Scientist: The target is a DUF5615 family PIN-like protein from Truepera sp., and the binder is a 93-residue minibinder.
Target sequence: MKFLTDEHIPPALLRGLLRERPKLDIAEVRKAGLVGKPDPLILERAAAEGRILITRDVSTMPDYAYARVKAGLPMPGVFIWRRKASIGEVLASLLLITAVSQEEEWDQQVIYVPLD
Starting binder sequence: QNLDDLIQSIKEQLKIVKKAKKPHFKVIKEFAKEYNKFLEEHKDDESEEVQREEEKYKEKLRKQLAMLRALMNHEQRLKKILKEAKERRKQQQ
Every structure and every outcome we discuss comes from computation, not from an experiment.

Scientist: Take R62A first, in the binder's second helix. Does it make the binder–target association less stable?

Colleague: Yes, the association is predicted to become less stable, by a plain margin. In the starting design, the side chain of R62 hydrogen-bonds to the backbone of V100, in a loop of the target. With A62 the model no longer settles on a trustworthy complex, so there are no new contacts to read. A likely reason is that alanine's small nonpolar side chain cannot make that hydrogen bond. The working design keeps R62.

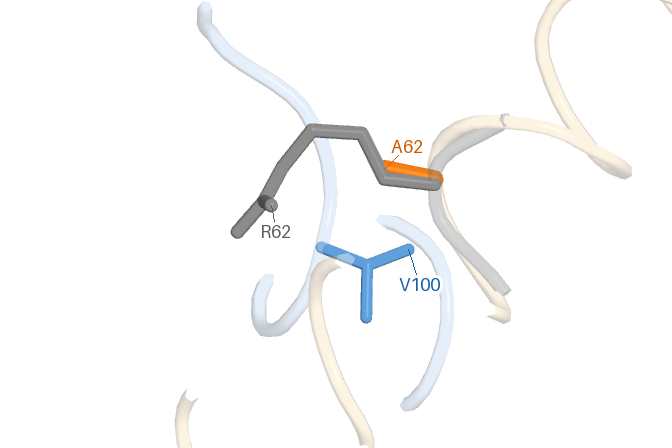
Close-up of R62A near the target's V100, with the old side chain in gray, the new one in orange and the target in blue. The close-ups each come from a single predicted structure, whose polar contacts are dashed; the discussion ignores those that don't recur across predictions.

Scientist: Next is a double mutant, L61W/R62M, at neighboring positions on helix 2. Does it leave binding unchanged?

Colleague: No, predicted binding goes down, and by a large amount. L61 normally rests against L96 and V100 of the target, while R62 holds the V100 backbone. The mutant gives no reliable placement for W61 or M62. Tryptophan is much bulkier than leucine, and methionine is a poor stand-in for arginine's hydrogen bonding, so either change could be at fault. Since they come together, the blame can't be divided. Neither is carried forward.

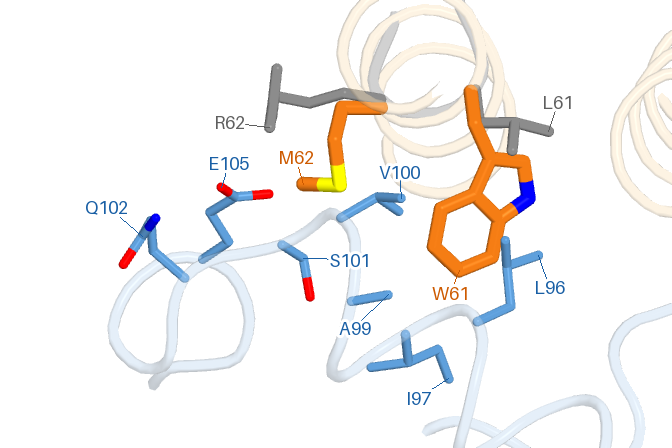
Close-up of L61W/R62M laid onto the earlier design's pose, with target residues including L96, V100 and E105.

Scientist: Now L65F, one nonpolar side chain for a larger, aromatic one on helix 2. Does binding rise?

Colleague: No, it is predicted to stay flat. L65 packs against W106 of the target. F65 keeps that contact and also reaches V100, S101 and L115. Elsewhere the binder pays for it: K58 no longer packs on V100, R62 loses its hydrogen bond to the V100 backbone, and R69 loses its packing on Q109. The larger ring's gains and those losses may roughly cancel. The working design stays with L65.

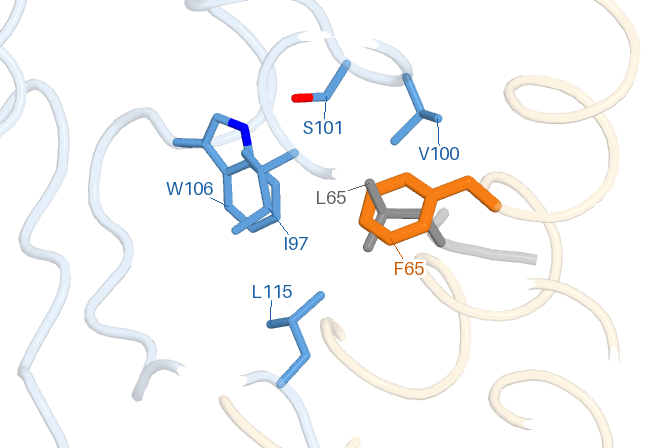
Close-up of L65F with the target's I97, V100, S101, W106 and L115.

Scientist: H24D/E48K changes charge in both helices: D24 in helix 1 is acidic, and K48 in helix 2 replaces an acid with a base. Is the association less stable with this mutant?

Colleague: Yes, much less stable, according to the prediction. The contacts don't explain it. Neither H24 nor E48 holds a steady contact with the target in the working design, and the mutant's complex is too uncertain to show what D24 or K48 would do. The two changes also can't be told apart. Both original residues stay.

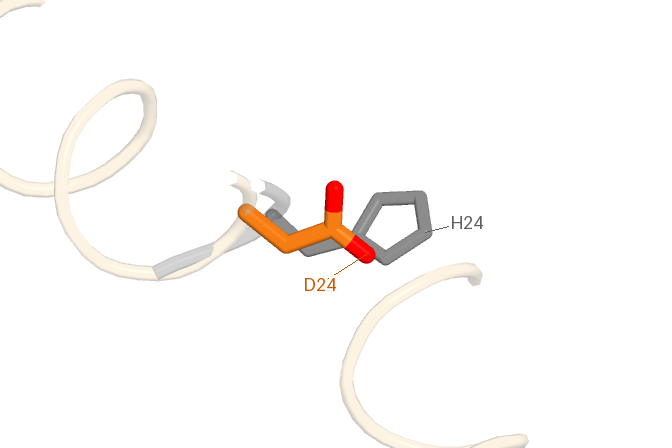
Close-up of H24D, where no target residue is close enough to be drawn.

Scientist: K58A trims a long, charged side chain on helix 2 down to a methyl group. Does that leave binding unchanged?

Colleague: No, predicted binding goes down sharply. K58 lies against the target's V100, and the model finds no dependable pose once it becomes alanine. The short side chain probably can't cover V100 as lysine does. That may be only part of the story, because the L65F mutant lost the same K58 contact and held level. K58 stays in the working design.

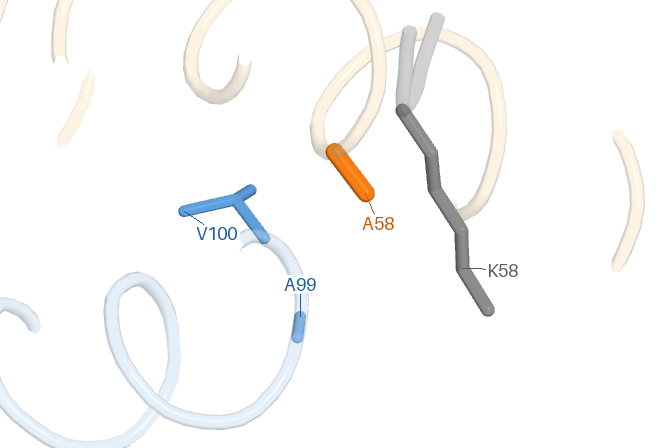
Close-up of K58A with the target's A99 and V100.

Scientist: Over to helix 1 and F25Q, an aromatic side chain swapped for a polar one. Does binding rise after this change?

Colleague: Yes, it is predicted to rise, and by a large amount. F25 packs on L115 and D116 in a loop of the target. The side chain of Q25 still packs on D116 but now hydrogen-bonds to the backbone of L115. The binder's L68 also gains packing on L115. Glutamine's polar side chain probably suits this spot because it can bond to the backbone there, which phenylalanine cannot. F25Q is carried forward into the working design.

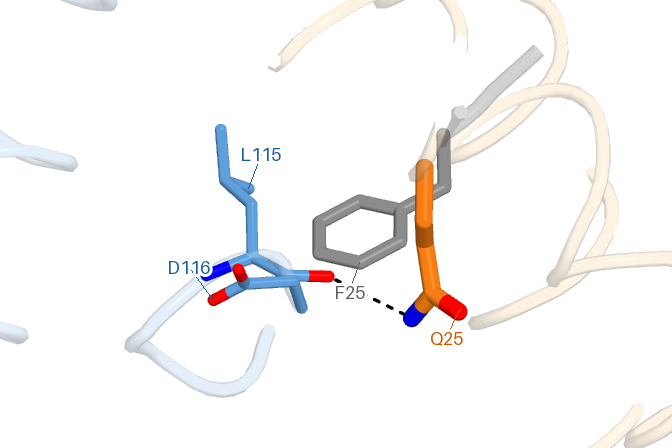
Close-up of F25Q with the target's L115 and D116.

Scientist: With Q25 in place, L61K/Q76R puts two positive charges on helix 2. Does this mutant make the association less stable?

Colleague: Yes, the association is predicted to become far less stable. L61 packs on L96 and V100, while Q76 packs on Y66 and Y112 of the target and hydrogen-bonds to Y112. Neither K61 nor R76 can be placed with confidence. A charged lysine is a poor match for nonpolar L96 and V100, which may be part of the cause. The mutant doesn't show how much R76 adds to the damage. Both changes are dropped.

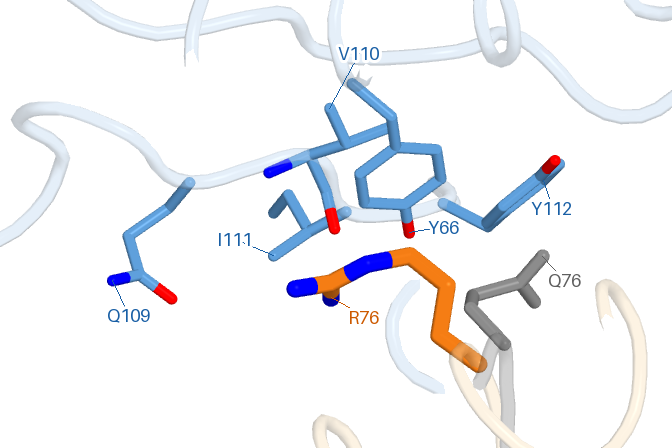
Close-up of Q76R laid onto the earlier design's pose, with the target's Y66, Q109, V110, I111 and Y112.

Scientist: R62S/Q76A shortens two side chains on that same helix. Does it leave binding unchanged?

Colleague: No, predicted binding goes down, plainly though not drastically. In the working design, R62 bonds to the V100 backbone and also packs on and forms a salt bridge with the target's E105. S62 keeps only the bond to V100. Meanwhile A76 makes just slight contact with Y66, where Q76 had packed on Y66 and Y112 and hydrogen-bonded to Y112. The smaller side chains probably give up too much contact between them, but the mutant can't say which loss matters more. The working design keeps R62 and Q76.

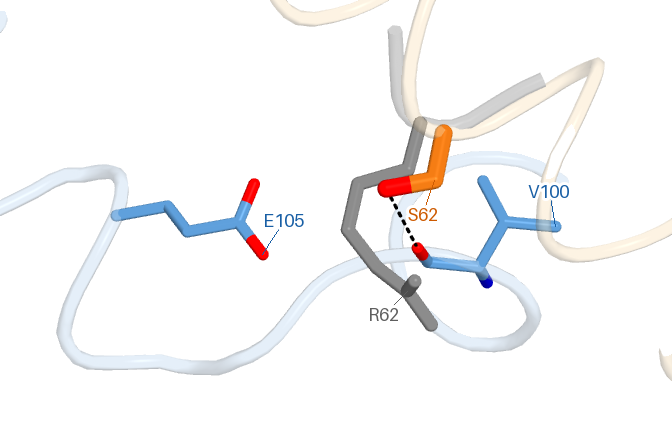
Close-up of R62S with the target's V100 and E105.

Scientist: Q76A comes up again, this time paired with N73V. Does binding rise with N73V/Q76A?

Colleague: Yes, it is predicted to rise by a plain margin. N73 hydrogen-bonds to the target's Q109, and V73 packs on Q109 instead. A76 now packs on V110 and Y112, and its backbone hydrogen-bonds to Y66. Around them, L65 gains packing on I97, R69 packs on E105, and the backbone of R77 bonds to Y66. The costs are A32's packing on L96 and R62's packing and salt bridge with E105. Small nonpolar side chains may suit this stretch of the target, but the credit belongs to the pair, since Q76A was also in a mutant that fell. Both changes are carried forward.

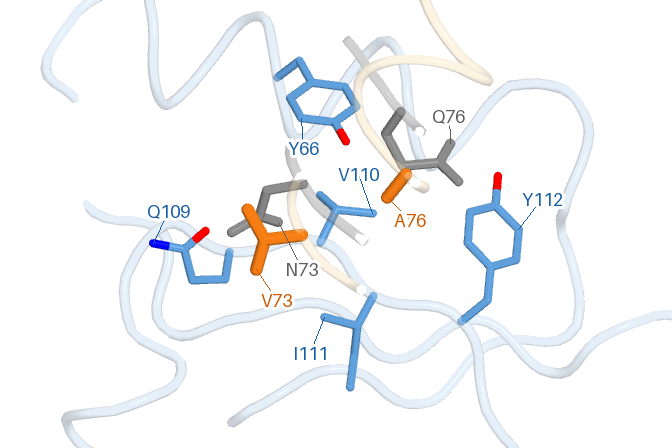
Close-up of N73V/Q76A with the target's Y66, Q109, V110, I111 and Y112.

Scientist: From that working design, A76S adds a hydroxyl at position 76. Is the association less stable?

Colleague: No, its stability is predicted to be about the same. S76 keeps the backbone hydrogen bond to Y66 and the packing on Y112. Its side chain trades A76's packing on V110 for a hydrogen bond to the V110 backbone. The R77 backbone loses its own bond to Y66. Serine is nearly as small as alanine, which may be why the site accepts it. The working design stays with A76.

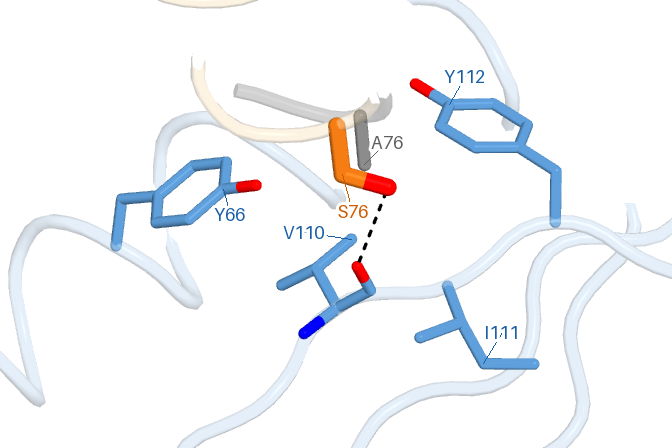
Close-up of A76S with the target's Y66, V110, I111 and Y112.

Scientist: L61Y/A76L enlarges two side chains on helix 2. Does binding stay unchanged?

Colleague: No, predicted binding goes down by a large amount. L61 packs on L96 and V100, and A76 sits against V110 and Y112 with its backbone bonded to Y66. The model can't place Y61 or L76 convincingly. Leucine may be too big where alanine and serine are accepted, and tyrosine is bulkier than the leucine it replaces. Again, the pair can't be split. Neither change is kept.

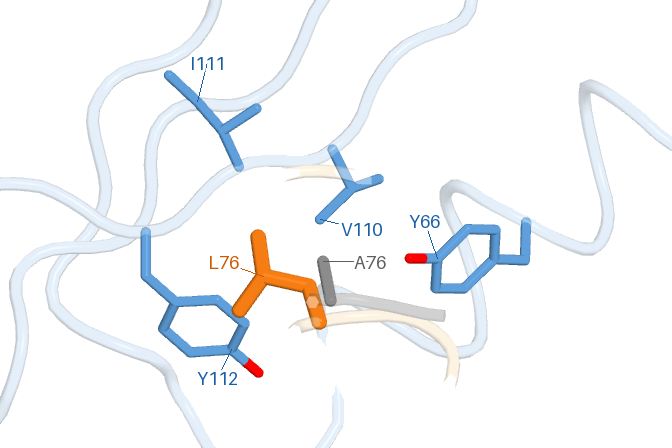
Close-up of A76L laid onto the earlier design's pose, with the target's Y66, V110, I111 and Y112.

Scientist: K80R, further along helix 2, keeps the positive charge. Does binding rise?

Colleague: No, it is predicted to fall, by a plain margin. The direct contact looks the same, with both K80 and R80 packing on the target's Y66. The differences are nearby: A76 loses its packing on V110, and the R77 backbone loses its bond to Y66. K21 also no longer sits near the target's like-charged R82, which ought to help if anything. Arginine's larger size may disturb the neighbors, but the contacts leave this unsettled. K80 stays.

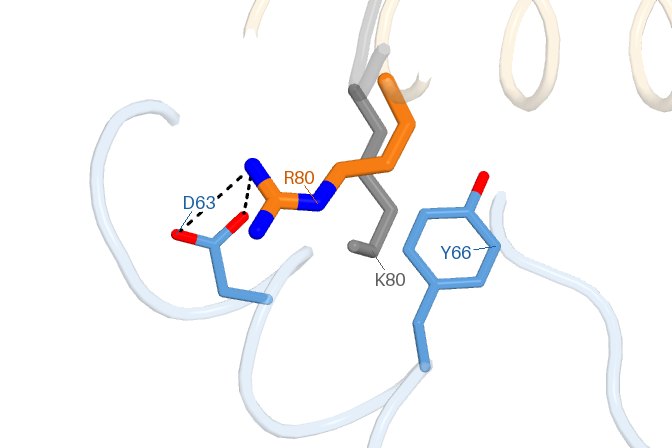
Close-up of K80R with the target's D63 and Y66.

Scientist: R62I puts a branched, nonpolar side chain at position 62. Does it make the association less stable?

Colleague: Yes, much less stable in the prediction. R62 hydrogen-bonds to the V100 backbone in the working design, and no confident complex is found with I62. As with R62A, the new side chain has no group to make that bond, which is the likeliest reason. Isoleucine's extra bulk over alanine doesn't rescue it. The working design keeps R62.

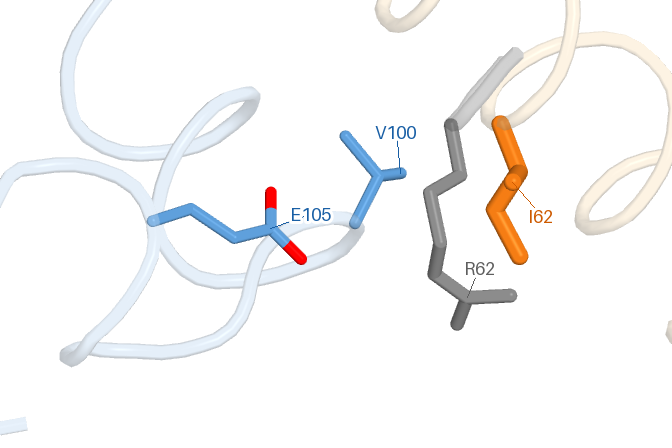
Close-up of R62I with the target's V100 and E105.

Scientist: M72Y replaces a flexible nonpolar side chain with an aromatic one that carries a hydroxyl. Is binding unchanged?

Colleague: No, predicted binding goes down by a large amount, even though new contacts appear. M72 packs on I111 and L115 of the target. Y72 stays on I111, adds Y112 and hydrogen-bonds to the target's R82, but gives up L115. R69 gains packing on Q109 and A76 on Y66, while L65 loses I97 and the A76 backbone loses its bond to Y66. K21's closeness to R82 is relieved too. Methionine probably suits nonpolar I111 and L115 better than the bulkier, more polar tyrosine. M72 stays.

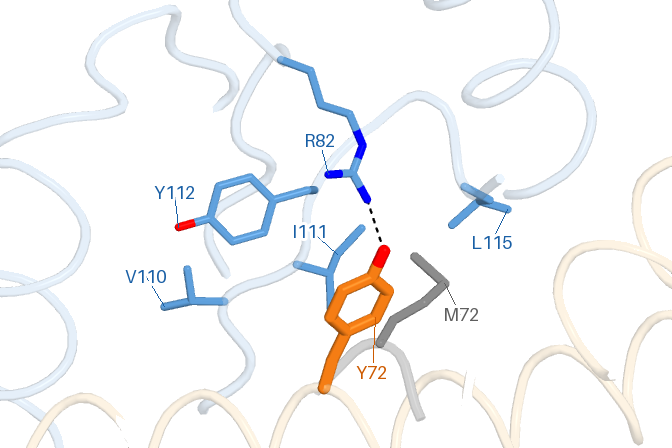
Close-up of M72Y with the target's R82, V110, I111, Y112 and L115.

Scientist: In helix 1, K29R exchanges one positively charged side chain for another. Does binding rise after the change?

Colleague: No, it is predicted to stay flat. K29 makes only marginal contact with D116 of the target, whereas R29 forms a salt bridge with it. K21 also moves out of range of the like-charged R82. Both differences look favorable, yet the outcome doesn't move. Since lysine already carries the same charge, arginine may add little here. The working design keeps K29.

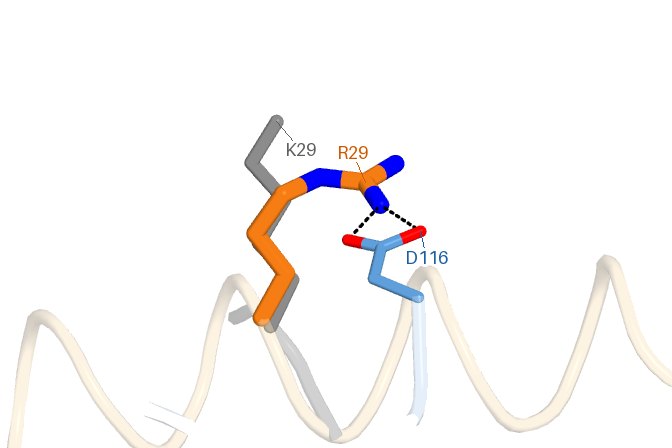
Close-up of K29R with the target's D116.

Scientist: Back at position 80, K80H offers a ring in place of lysine's long chain. Does it make the association less stable?

Colleague: No, the association is predicted to become more stable, by a plain margin. K80 packs on the target's Y66. H80 keeps that contact, packs on D63 as well and hydrogen-bonds to it. Histidine's aromatic ring probably suits Y66 while its polar group serves acidic D63. R80 packed on Y66 too, but made no contact with D63. K80H is carried forward.

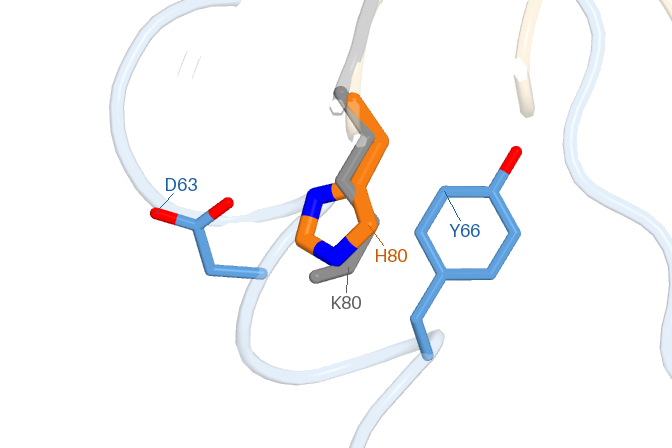
Close-up of K80H with the target's D63 and Y66.

Scientist: R62S now comes alone, on the working design with H80. Does it leave binding unchanged?

Colleague: Yes, predicted binding is about unchanged. The side chain of S62 still hydrogen-bonds to the V100 backbone, as R62 does, and it packs on V100 as well. Keeping that bond is probably why serine holds level where alanine and isoleucine fall. With no gain, the working design keeps R62.

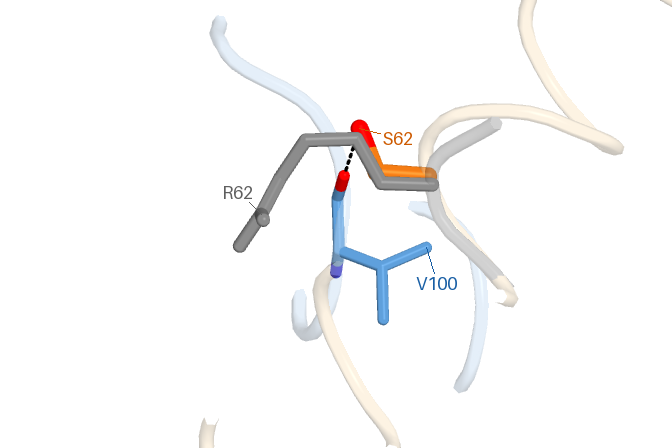
Close-up of R62S with the target's V100.

Scientist: Which design comes out best overall, and how does it compare with the start?

Colleague: The one with F25Q, N73V, Q76A and K80H, which is predicted to bind far better than the starting design.
Final binder sequence: QNLDDLIQSIKEQLKIVKKAKKPHQKVIKEFAKEYNKFLEEHKDDESEEVQREEEKYKEKLRKQLAMLRALMVHEARLKHILKEAKERRKQQQ

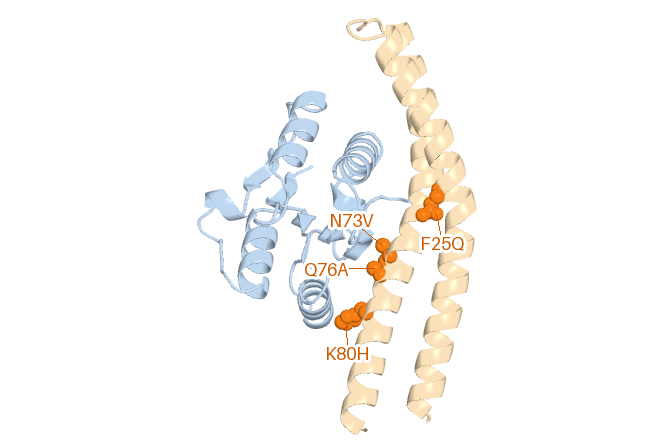
The whole final complex, with the target in pale blue, the binder in pale orange and the side chains that differ from the start as orange spheres.

Scientist: So what does this target want from a binder?

Colleague: The predictions favor a second helix that does most of the work, with nonpolar side chains over the target's nonpolar patches and polar ones where its backbone or acids can be reached. Position 62 needs a side chain that can hydrogen-bond to the V100 backbone: arginine and serine serve, while alanine and isoleucine don't. At 25, polar glutamine is favored over phenylalanine, facing L115 and D116. At 80, histidine is favored for Y66 and D63, and arginine is not.

At 76, small side chains look best. Alanine and serine come out level there, although alanine gained only alongside V73. Arginine and leucine at 76 failed only in mutants that also changed L61, so the case against them is weaker. For the same reason, keeping leucine at 61, against L96 and V100, is sensible but not proven. Methionine at 72 and lysine at 58 are worth keeping, since tyrosine and alanine there cost a great deal. Position 65 takes leucine or phenylalanine equally well. K83, which forms a salt bridge with D63, was never varied.

The things to avoid are losing the bond to V100, putting bulk or charge where small or nonpolar side chains fit, and counting contacts as if each were a gain: M72Y added several and fell, and K29R added a salt bridge and stayed level. H24D/E48K is a caution too, because residues without steady target contacts can still matter for reasons the model doesn't reveal.